Biochemist: The target is a nucleotide modification associated domain-containing protein, possibly just one domain of it, and the binder is a nanobody.

Target sequence: MSEGHPEFLRILKEMSDLHKKKSADYGVADDIFLNIRQSSDWGVEPWVGAMVRAGDKVVRLKAAASGSELKNEGVEDSLMDLAAYAMIALALYREGKSKNAAN

Starting nanobody: DVQLVESGGGLVQAGGSLRLSCAASGFTFSLYSMYWGRQAPGKGREWVSGINSDGSITAYASSVKGRFTISRDNAKNTLYLQMNNLKPEDTALYYCARDSGRVYNPEIYWGQGTQVTVSS

Co-folded model of the target and the binder:
């Protein structure tokens, strides 16, 4: 009871394991973020680009909540991606702050 | 199968306008961000514009900002690019694109492209 909710902690471990696996497949973490970083060439900060993609997951989840049948990507996958985009947005936000401070 | 079919390209004089269309099928169009890319002769492919799933956010390459307008009609499963004040450097094969929609999948689905040629 004092260590937090067991399912929440298990999901955190699942996300960590997935991110490590995908990072190894693509090399350094920057390769994984490449598509999101490319949004910055269009005048949008990288963390904002991640939040735009998170917004698309919310749209998808709203459709599922209204009874729409989702193909190819179910509710669980959409929830996991939404959480991942939020974490990516935070990482990119911190990276931008660190870069500005060093300048 | 994801299908993206572009149309509306052609030959136009500098300063003219064209409207490109992309008919999408094989997926729920309203759940995906969509993009336009282009490839000029002898150059790599570049991103031109993007629009999120409900159309509330748009983005443009600096070279086309103020001249091009991306839009979508989710009821018709169609993506658009209105191109105004065209310049010879806009000459390219223009592609409609969709990303995978997944965090860790870098795949991009490209259409066959529609040719835009701007004469001086």
């Amino acid at each position: 009871m004092s260590e937090g909710h067991p399912e929440f902690l298990r999901i955190l471990k699942e996300m960590s394991d997935l991110h490590k696996k995908k990072s190894a497949d693509y090399g350094v973490a920057d390769d994984i973020f490449l598509n999101i970083r490319q949004s910055s060439d269009w005048g949008v900060e990288p963390w904002v680009g991640a939040m735009v993609r998170a917004g698309d997951k919310v749209v998808r989840l709203k459709a599922a909540a209204s009874g729409s049948e989702l193909k190819n990507e179910g509710v669980e996958d959409s929830l996991m991606d939404l959480a991942a985009y939020a974490m990516i947005a935070l990482a990119l936000y911190r990276e931008g702050k660190s870069k500005n401070a060093a300048n | 199968d994801v299908q993206l079919v572009e149309s509306g390209g052609g030959l136009v004089q500098a300063g003219g306008s064209l409207r490109l269309s992309c008919a999408a099928s094989g997926f729920t169009f309203s759940l995906y961000s969509m993009y336009w890319g282009r490839q000029a002769p002898g150059k790599g492919r570049e991103w031109v514009s993007g629009i999120n799933s409900d159309g509330s956010i748009t983005a443009y390459a600096s070279s086309v900002k103020g001249r091009f307008t991306i839009s979508r009609d989710n009821a018709k499963n169609t993506l658009y690019l209105q191109m105004n004040n065209l310049k010879p450097e806009d000459t390219a094969l223009y592609y409609c694109a969709r990303d995978s929609g997944r965090v860790y999948n870098p795949e991009i689905y490209w259409g066959q492209g529609t040719q835009v040629t701007v004469s001086s």

What site does the nanobody cover?

Structural biologist: A mostly helical surface. The structures and binding outcomes here are all computed predictions, not measurements. Numbering runs sequentially along each chain, without an antibody scheme.

The binder's CDR1 and CDR2 lie against target W42, V52, D56, V59 and R60. Its CDR3 reaches a charged patch including target R53, K57, D77 and D81, and a neighboring region lined by L18, H19, K22, Y26, A84 and Y85.

Biochemist: Each variant builds on the best design so far. What does Y104F do in CDR3? The tyrosine rests against target L18, H19, K22 and I32, with a hydrogen bond to H19 and a backbone hydrogen bond to Y26.

Structural biologist: It is predicted to destabilize the complex. Phenylalanine still packs, adding target M15 and A84, and the backbone bond moves to K22. The H19 bond disappears, suggesting that the hydroxyl supplies something extra hydrophobic contact cannot replace.

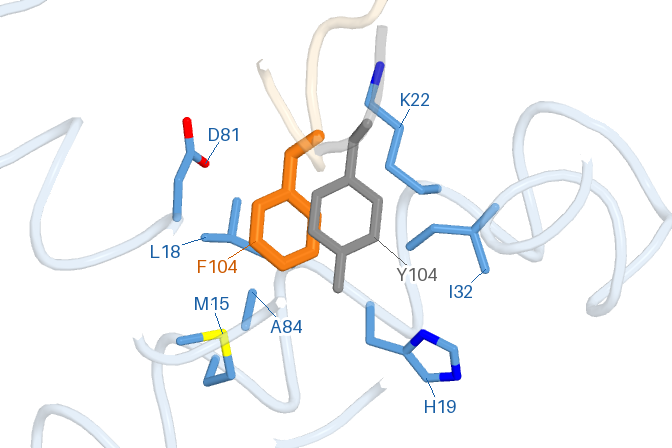
Y104F near target M15, L18, H19, K22 and I32, with the old side chain gray, the new one orange and target residues blue. These views use one predicted model apiece and draw its polar contacts as dashes; the text counts only contacts that most of the models share.

Biochemist: And N105D/P106T, further along CDR3? N105 grazes target Y26, while P106 lies against it.

Structural biologist: The pair is predicted to be tolerated, with no gain, and is not kept. D105 skims target Y26 and N35, and T106 only brushes Y26. The original side chains probably contribute little.

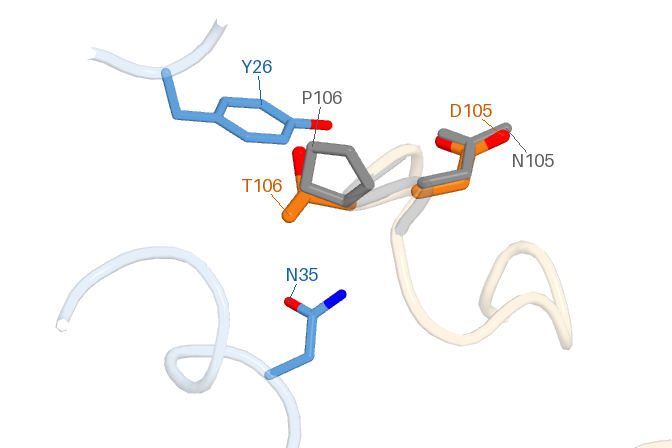
N105D/P106T beside target Y26 and N35.

Biochemist: What about Y35V/S53H? In CDR1, Y35 contacts target W42. In CDR2, S53 makes side-chain and backbone hydrogen bonds with target D56.

Structural biologist: That variant comes out behind in the prediction. V35 has no stable partner, and H53 leaves target D56 for V59. New contacts elsewhere with target R60 and W42 do not compensate. Losing the D56 bonds is a plausible cause, though the substitutions cannot be judged separately.

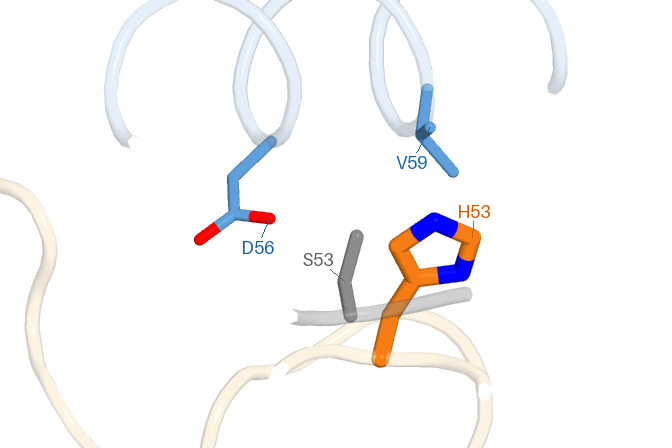
S53H with target D56 and V59.

Biochemist: How does Y35F/Y104N fare? It replaces the tyrosine on target W42 and the one bonded to target H19.

Structural biologist: It is a poorer predicted binder. F35 makes only glancing contact with target W42 and R53. N104 retains target K22 and the backbone bond to Y26, but loses L18, H19 and I32. Asparagine is probably too small for that space, although either substitution may contribute.

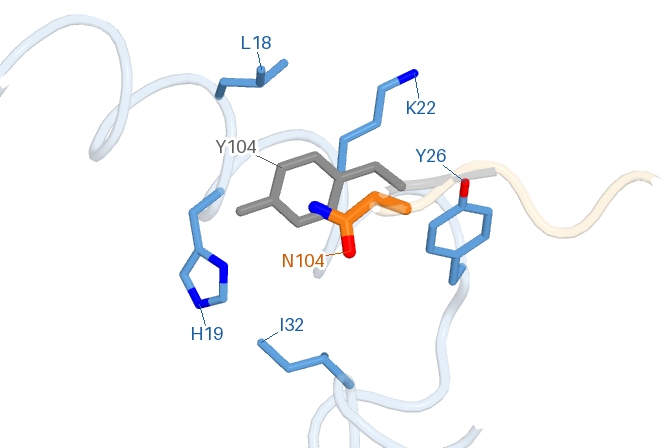
Y104N among target L18, H19, K22, Y26 and I32.

Biochemist: Y35R/G50S also changes the tyrosine on target W42, along with a CDR2 glycine that just reaches the same ring. What happens?

Structural biologist: Predicted binding is about unchanged, so the starting design stays. Neither new residue packs against target W42, and R35 sits near the like-charged target R53. Binder G101 gains a backbone bond to target Y85, but the contacts do not clearly explain the tolerance. Y35 appears replaceable in this combination.

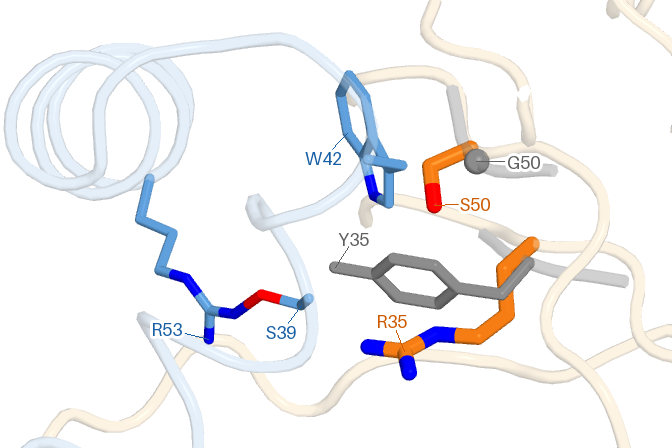
Y35R/G50S near target S39, W42 and R53.

Biochemist: What of Y32R in CDR1, where the tyrosine lightly touches target D56 and R60?

Structural biologist: It is predicted to be damaging. R32 finds no lasting contact with the target. So little is lost directly that the reason is unclear; the tyrosine might support the loop's shape.

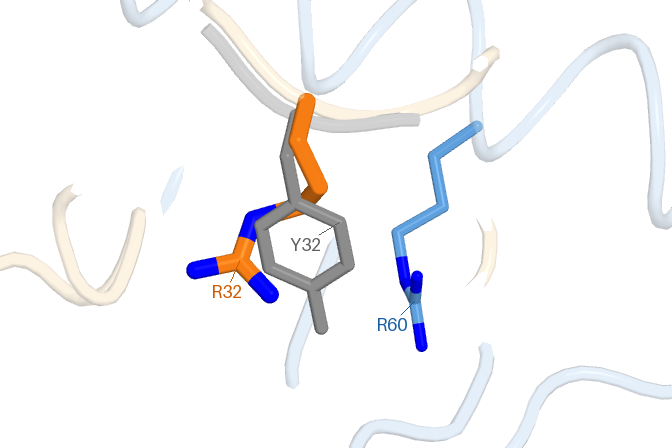
Y32R near target R60.

Biochemist: And S53N/R102N? S53 bonds to target D56. In CDR3, R102 contacts target E73 and forms salt bridges with D77 and D81, despite the positive K57 nearby.

Structural biologist: This pair is predicted to destabilize the complex severely. The nanobody cannot be placed reliably, so there are no new contacts to describe. Disturbing polar anchors in separate loops at once may be more than the interface can absorb.

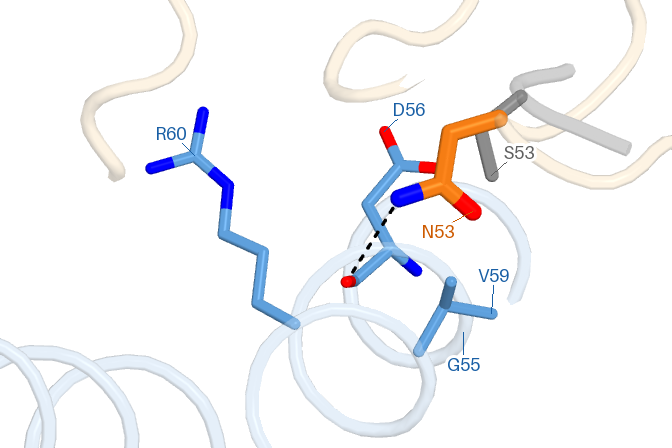
S53N with target G55, D56, V59 and R60.

Biochemist: What does G101Q/R102N do? It replaces that same arginine and the adjacent glycine, which has a backbone bond to target K57.

Structural biologist: It comes out behind in the prediction. Q101 preserves the bond and adds a hydrogen bond to target R60, but N102 scarcely reaches target D81 and Y85. A short, neutral amide cannot form the salt bridges, and their loss probably outweighs the gain.

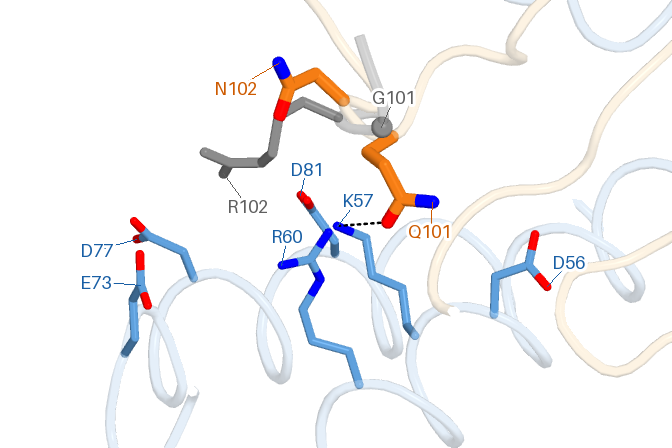
G101Q/R102N near target K57, R60, E73, D77 and D81.

Biochemist: How about V103H? This CDR3 valine nestles against target D81, A84 and Y85.

Structural biologist: The result is a poorer predicted binder. H103 hydrogen-bonds to target D81, makes a backbone bond to Y85 and reaches I88. However, binder Y104 loses its hold on target H19 and I32. The larger side chain seems to gain contacts at its neighbor's expense.

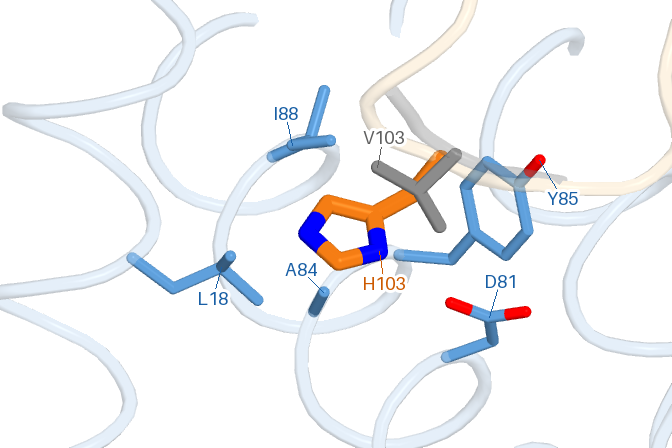
V103H among target L18, D81, A84, Y85 and I88.

Biochemist: And S30T, at a CDR1 serine that grazes target V59?

Structural biologist: It is predicted to be tolerated, without benefit, and is not carried forward. T30 has no persistent target contact, as fits a position at the edge of the interface.

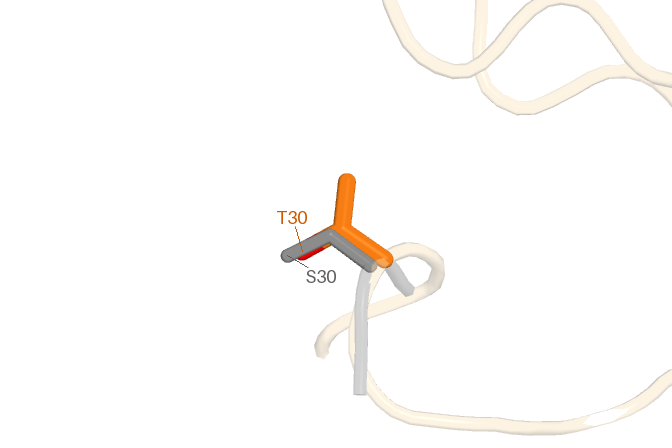
S30T, with no target residue close enough to be drawn.

Biochemist: What happens with S53H/Y104R, replacing the serine bonded to target D56 and the tyrosine bonded to target H19 and Y26?

Structural biologist: The combination is predicted to be damaging. The nanobody shifts, leaving H53 against target V59 and R104 against target L18, without those bonds. CDR1 gains contact around target R60, but binder Y35 leaves target W42. The original hydrogen bonds may help set the binding orientation.

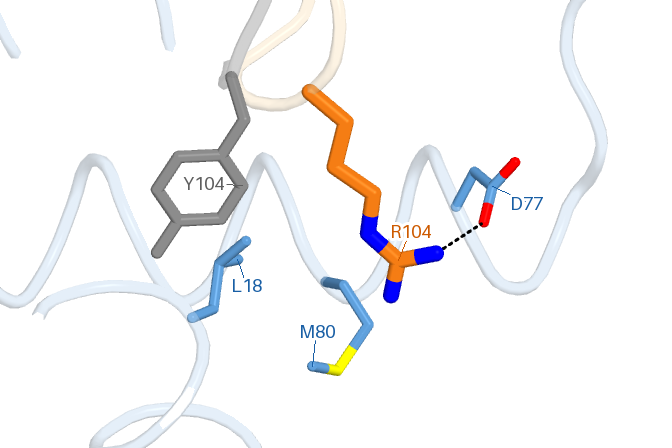
Y104R near target L18, D77 and M80, with the old binder laid onto the new pose.

Biochemist: What about R102S/Y104W? The arginine pairs with target D77 and D81, and the tyrosine sits among target L18, H19, K22 and I32.

Structural biologist: In the prediction, it comes out behind. S102 loses the salt bridges. W104 still packs and reaches target A84 and I88, but lacks the bonds to H19 and Y26. Either loss could be responsible.

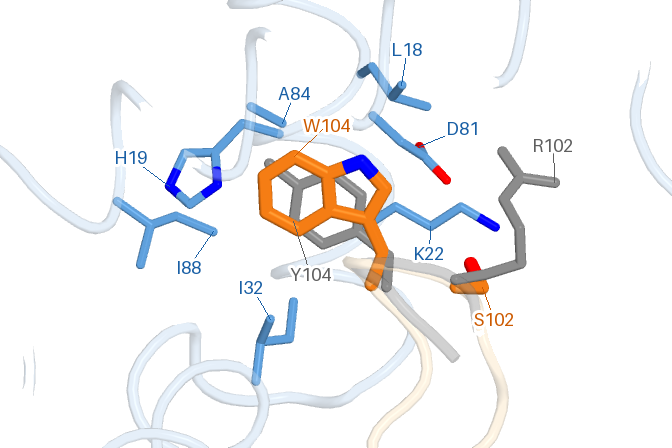
R102S/Y104W near target L18, H19, K22, D81, A84 and I88.

Biochemist: And R102S alone, changing only the partner of those target aspartates?

Structural biologist: That is also predicted to destabilize the complex. Serine merely brushes target K57, D81 and Y85. This isolates position 102 and suggests that a long, positive side chain reaching the acidic patch is worth any repulsion from target K57.

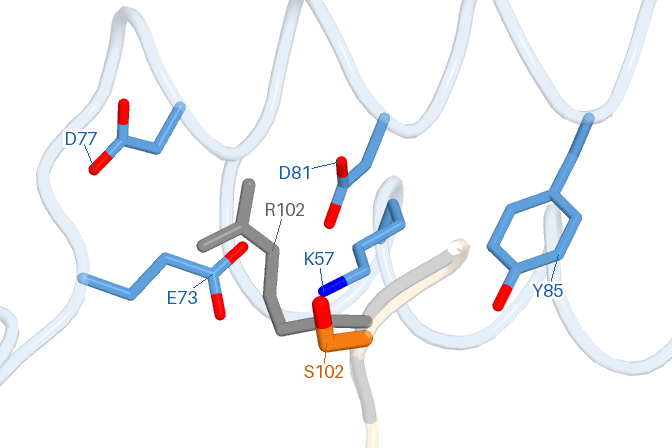
R102S with target K57, E73, D77, D81 and Y85.

Biochemist: How does L31F/G50L fare? In CDR1, L31 lies against target V59 and R60, while binder G50 hardly reaches target W42.

Structural biologist: It is predicted to stabilize the complex and becomes the best design so far. F31 keeps target R60 and exchanges V59 for A63 and L70, while L50 settles against target W42. Both larger side chains plausibly bury more nonpolar surface, but neither can take the credit alone.

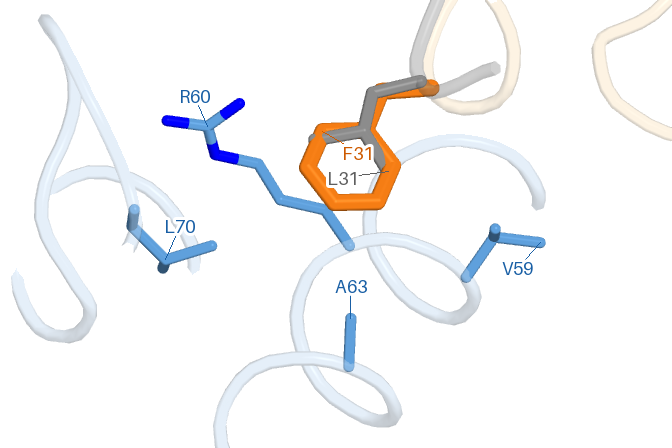
L31F near target V59, R60, A63 and L70.

Biochemist: With L31F/G50L carried forward, what does G101Y do? The glycine's contact is its backbone bond to target K57.

Structural biologist: It gives a poorer predicted binder. Y101 keeps that bond and adds packing against target D56, K57, R60 and E73, so the contacts alone do not explain the result. A bulky ring may restrict the loop or shield charged groups from water.

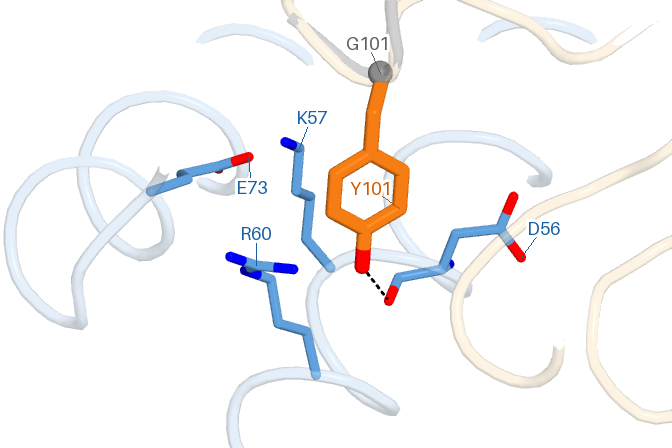
G101Y among target D56, K57, R60 and E73.

Biochemist: And S33T/P106D? In CDR1, S33 has side-chain and backbone bonds with target D56. In this design, P106 only skims target Y26 and N35.

Structural biologist: The variant comes out about level in the prediction and is not kept. T33 preserves the bonds, probably because threonine also offers a hydroxyl. D106 remains as loosely engaged as the proline.

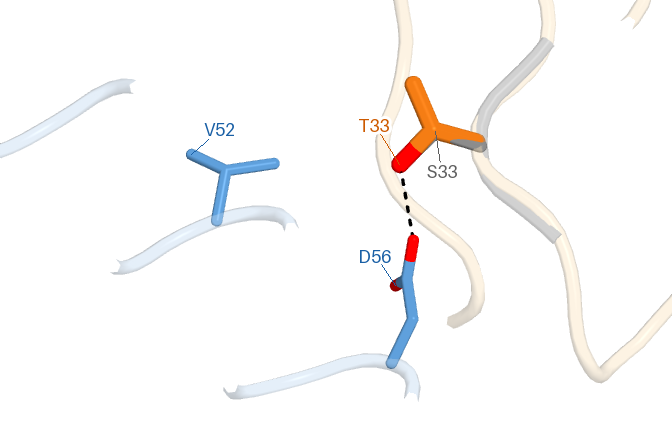
S33T beside target V52 and D56.

Biochemist: What about I57L/V103F? In CDR2, I57 contacts target V52, and binder V103 rests on target D81, A84 and Y85.

Structural biologist: Together they are predicted to be damaging. L57 keeps the same partner. F103 adds target L18 and I88 and a backbone bond to Y85, while binder Y104 loses target I32. As with histidine, bulk at 103 may disturb the adjacent tyrosine, although I57L could also contribute.

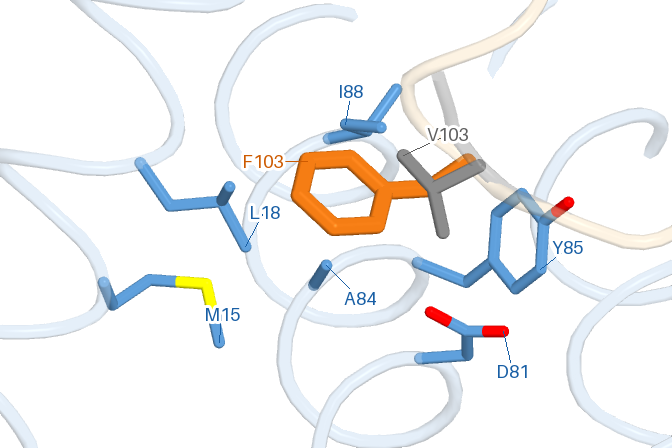
V103F near target L18, D81, A84, Y85 and I88.

Biochemist: What does P106R do, given the proline's light contact with target Y26 and N35?

Structural biologist: It is predicted to be advantageous and is kept. R106 packs against both target residues. Its length probably provides reach that threonine and aspartate lack. No salt bridge appears, so the benefit cannot simply be assigned to charge.

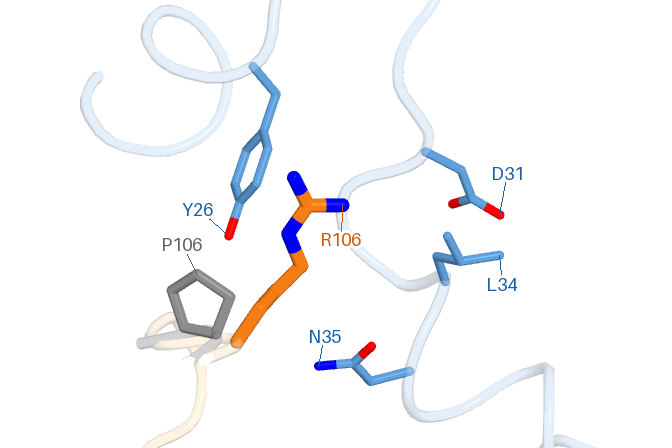
P106R near target Y26, D31, L34 and N35.

Biochemist: Which design is best overall?

Structural biologist: The one carrying L31F/G50L/P106R. It is a far better predicted binder than the starting nanobody, with moderate confidence in the modeled interface.

Final sequence: DVQLVESGGGLVQAGGSLRLSCAASGFTFSFYSMYWGRQAPGKGREWVSLINSDGSITAYASSVKGRFTISRDNAKNTLYLQMNNLKPEDTALYYCARDSGRVYNREIYWGQGTQVTVSS

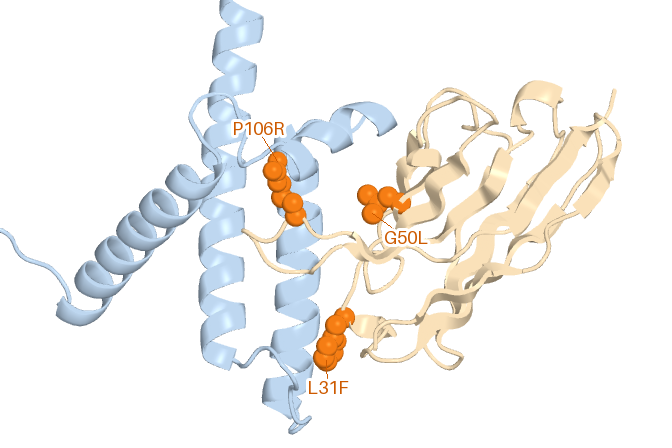
The whole final complex, with the target pale blue, the binder pale orange and the side chains of L31F/G50L/P106R as orange spheres.

Biochemist: What does this target want from a binder?

Structural biologist: The predictions favor preserving the polar anchors. In CDR3, that means a long, positive R102 for target D81, and Y104, whose ring packs while its hydroxyl can bond to target H19. Small hydroxyl side chains at binder positions 33 and 53 suit target D56. Binder D99 pairs with target R53, and binder W47 and A59 meet target W42, though no variant tests those positions.

Around that core, the predictions favor a long arginine at 106 against target Y26 and N35, and the hydrophobic pair F31 and L50. F31 reaches target A63 and L70; the role of L50 is less certain, since its packing on target W42 is not evident in the final complex.

They disfavor shortening binder R102, replacing Y104 or putting arginine at 32, and every combination that replaces S53 falls behind. They also favor keeping binder G101 and V103 small, since variants with larger residues there add local contacts yet are poorer predicted binders.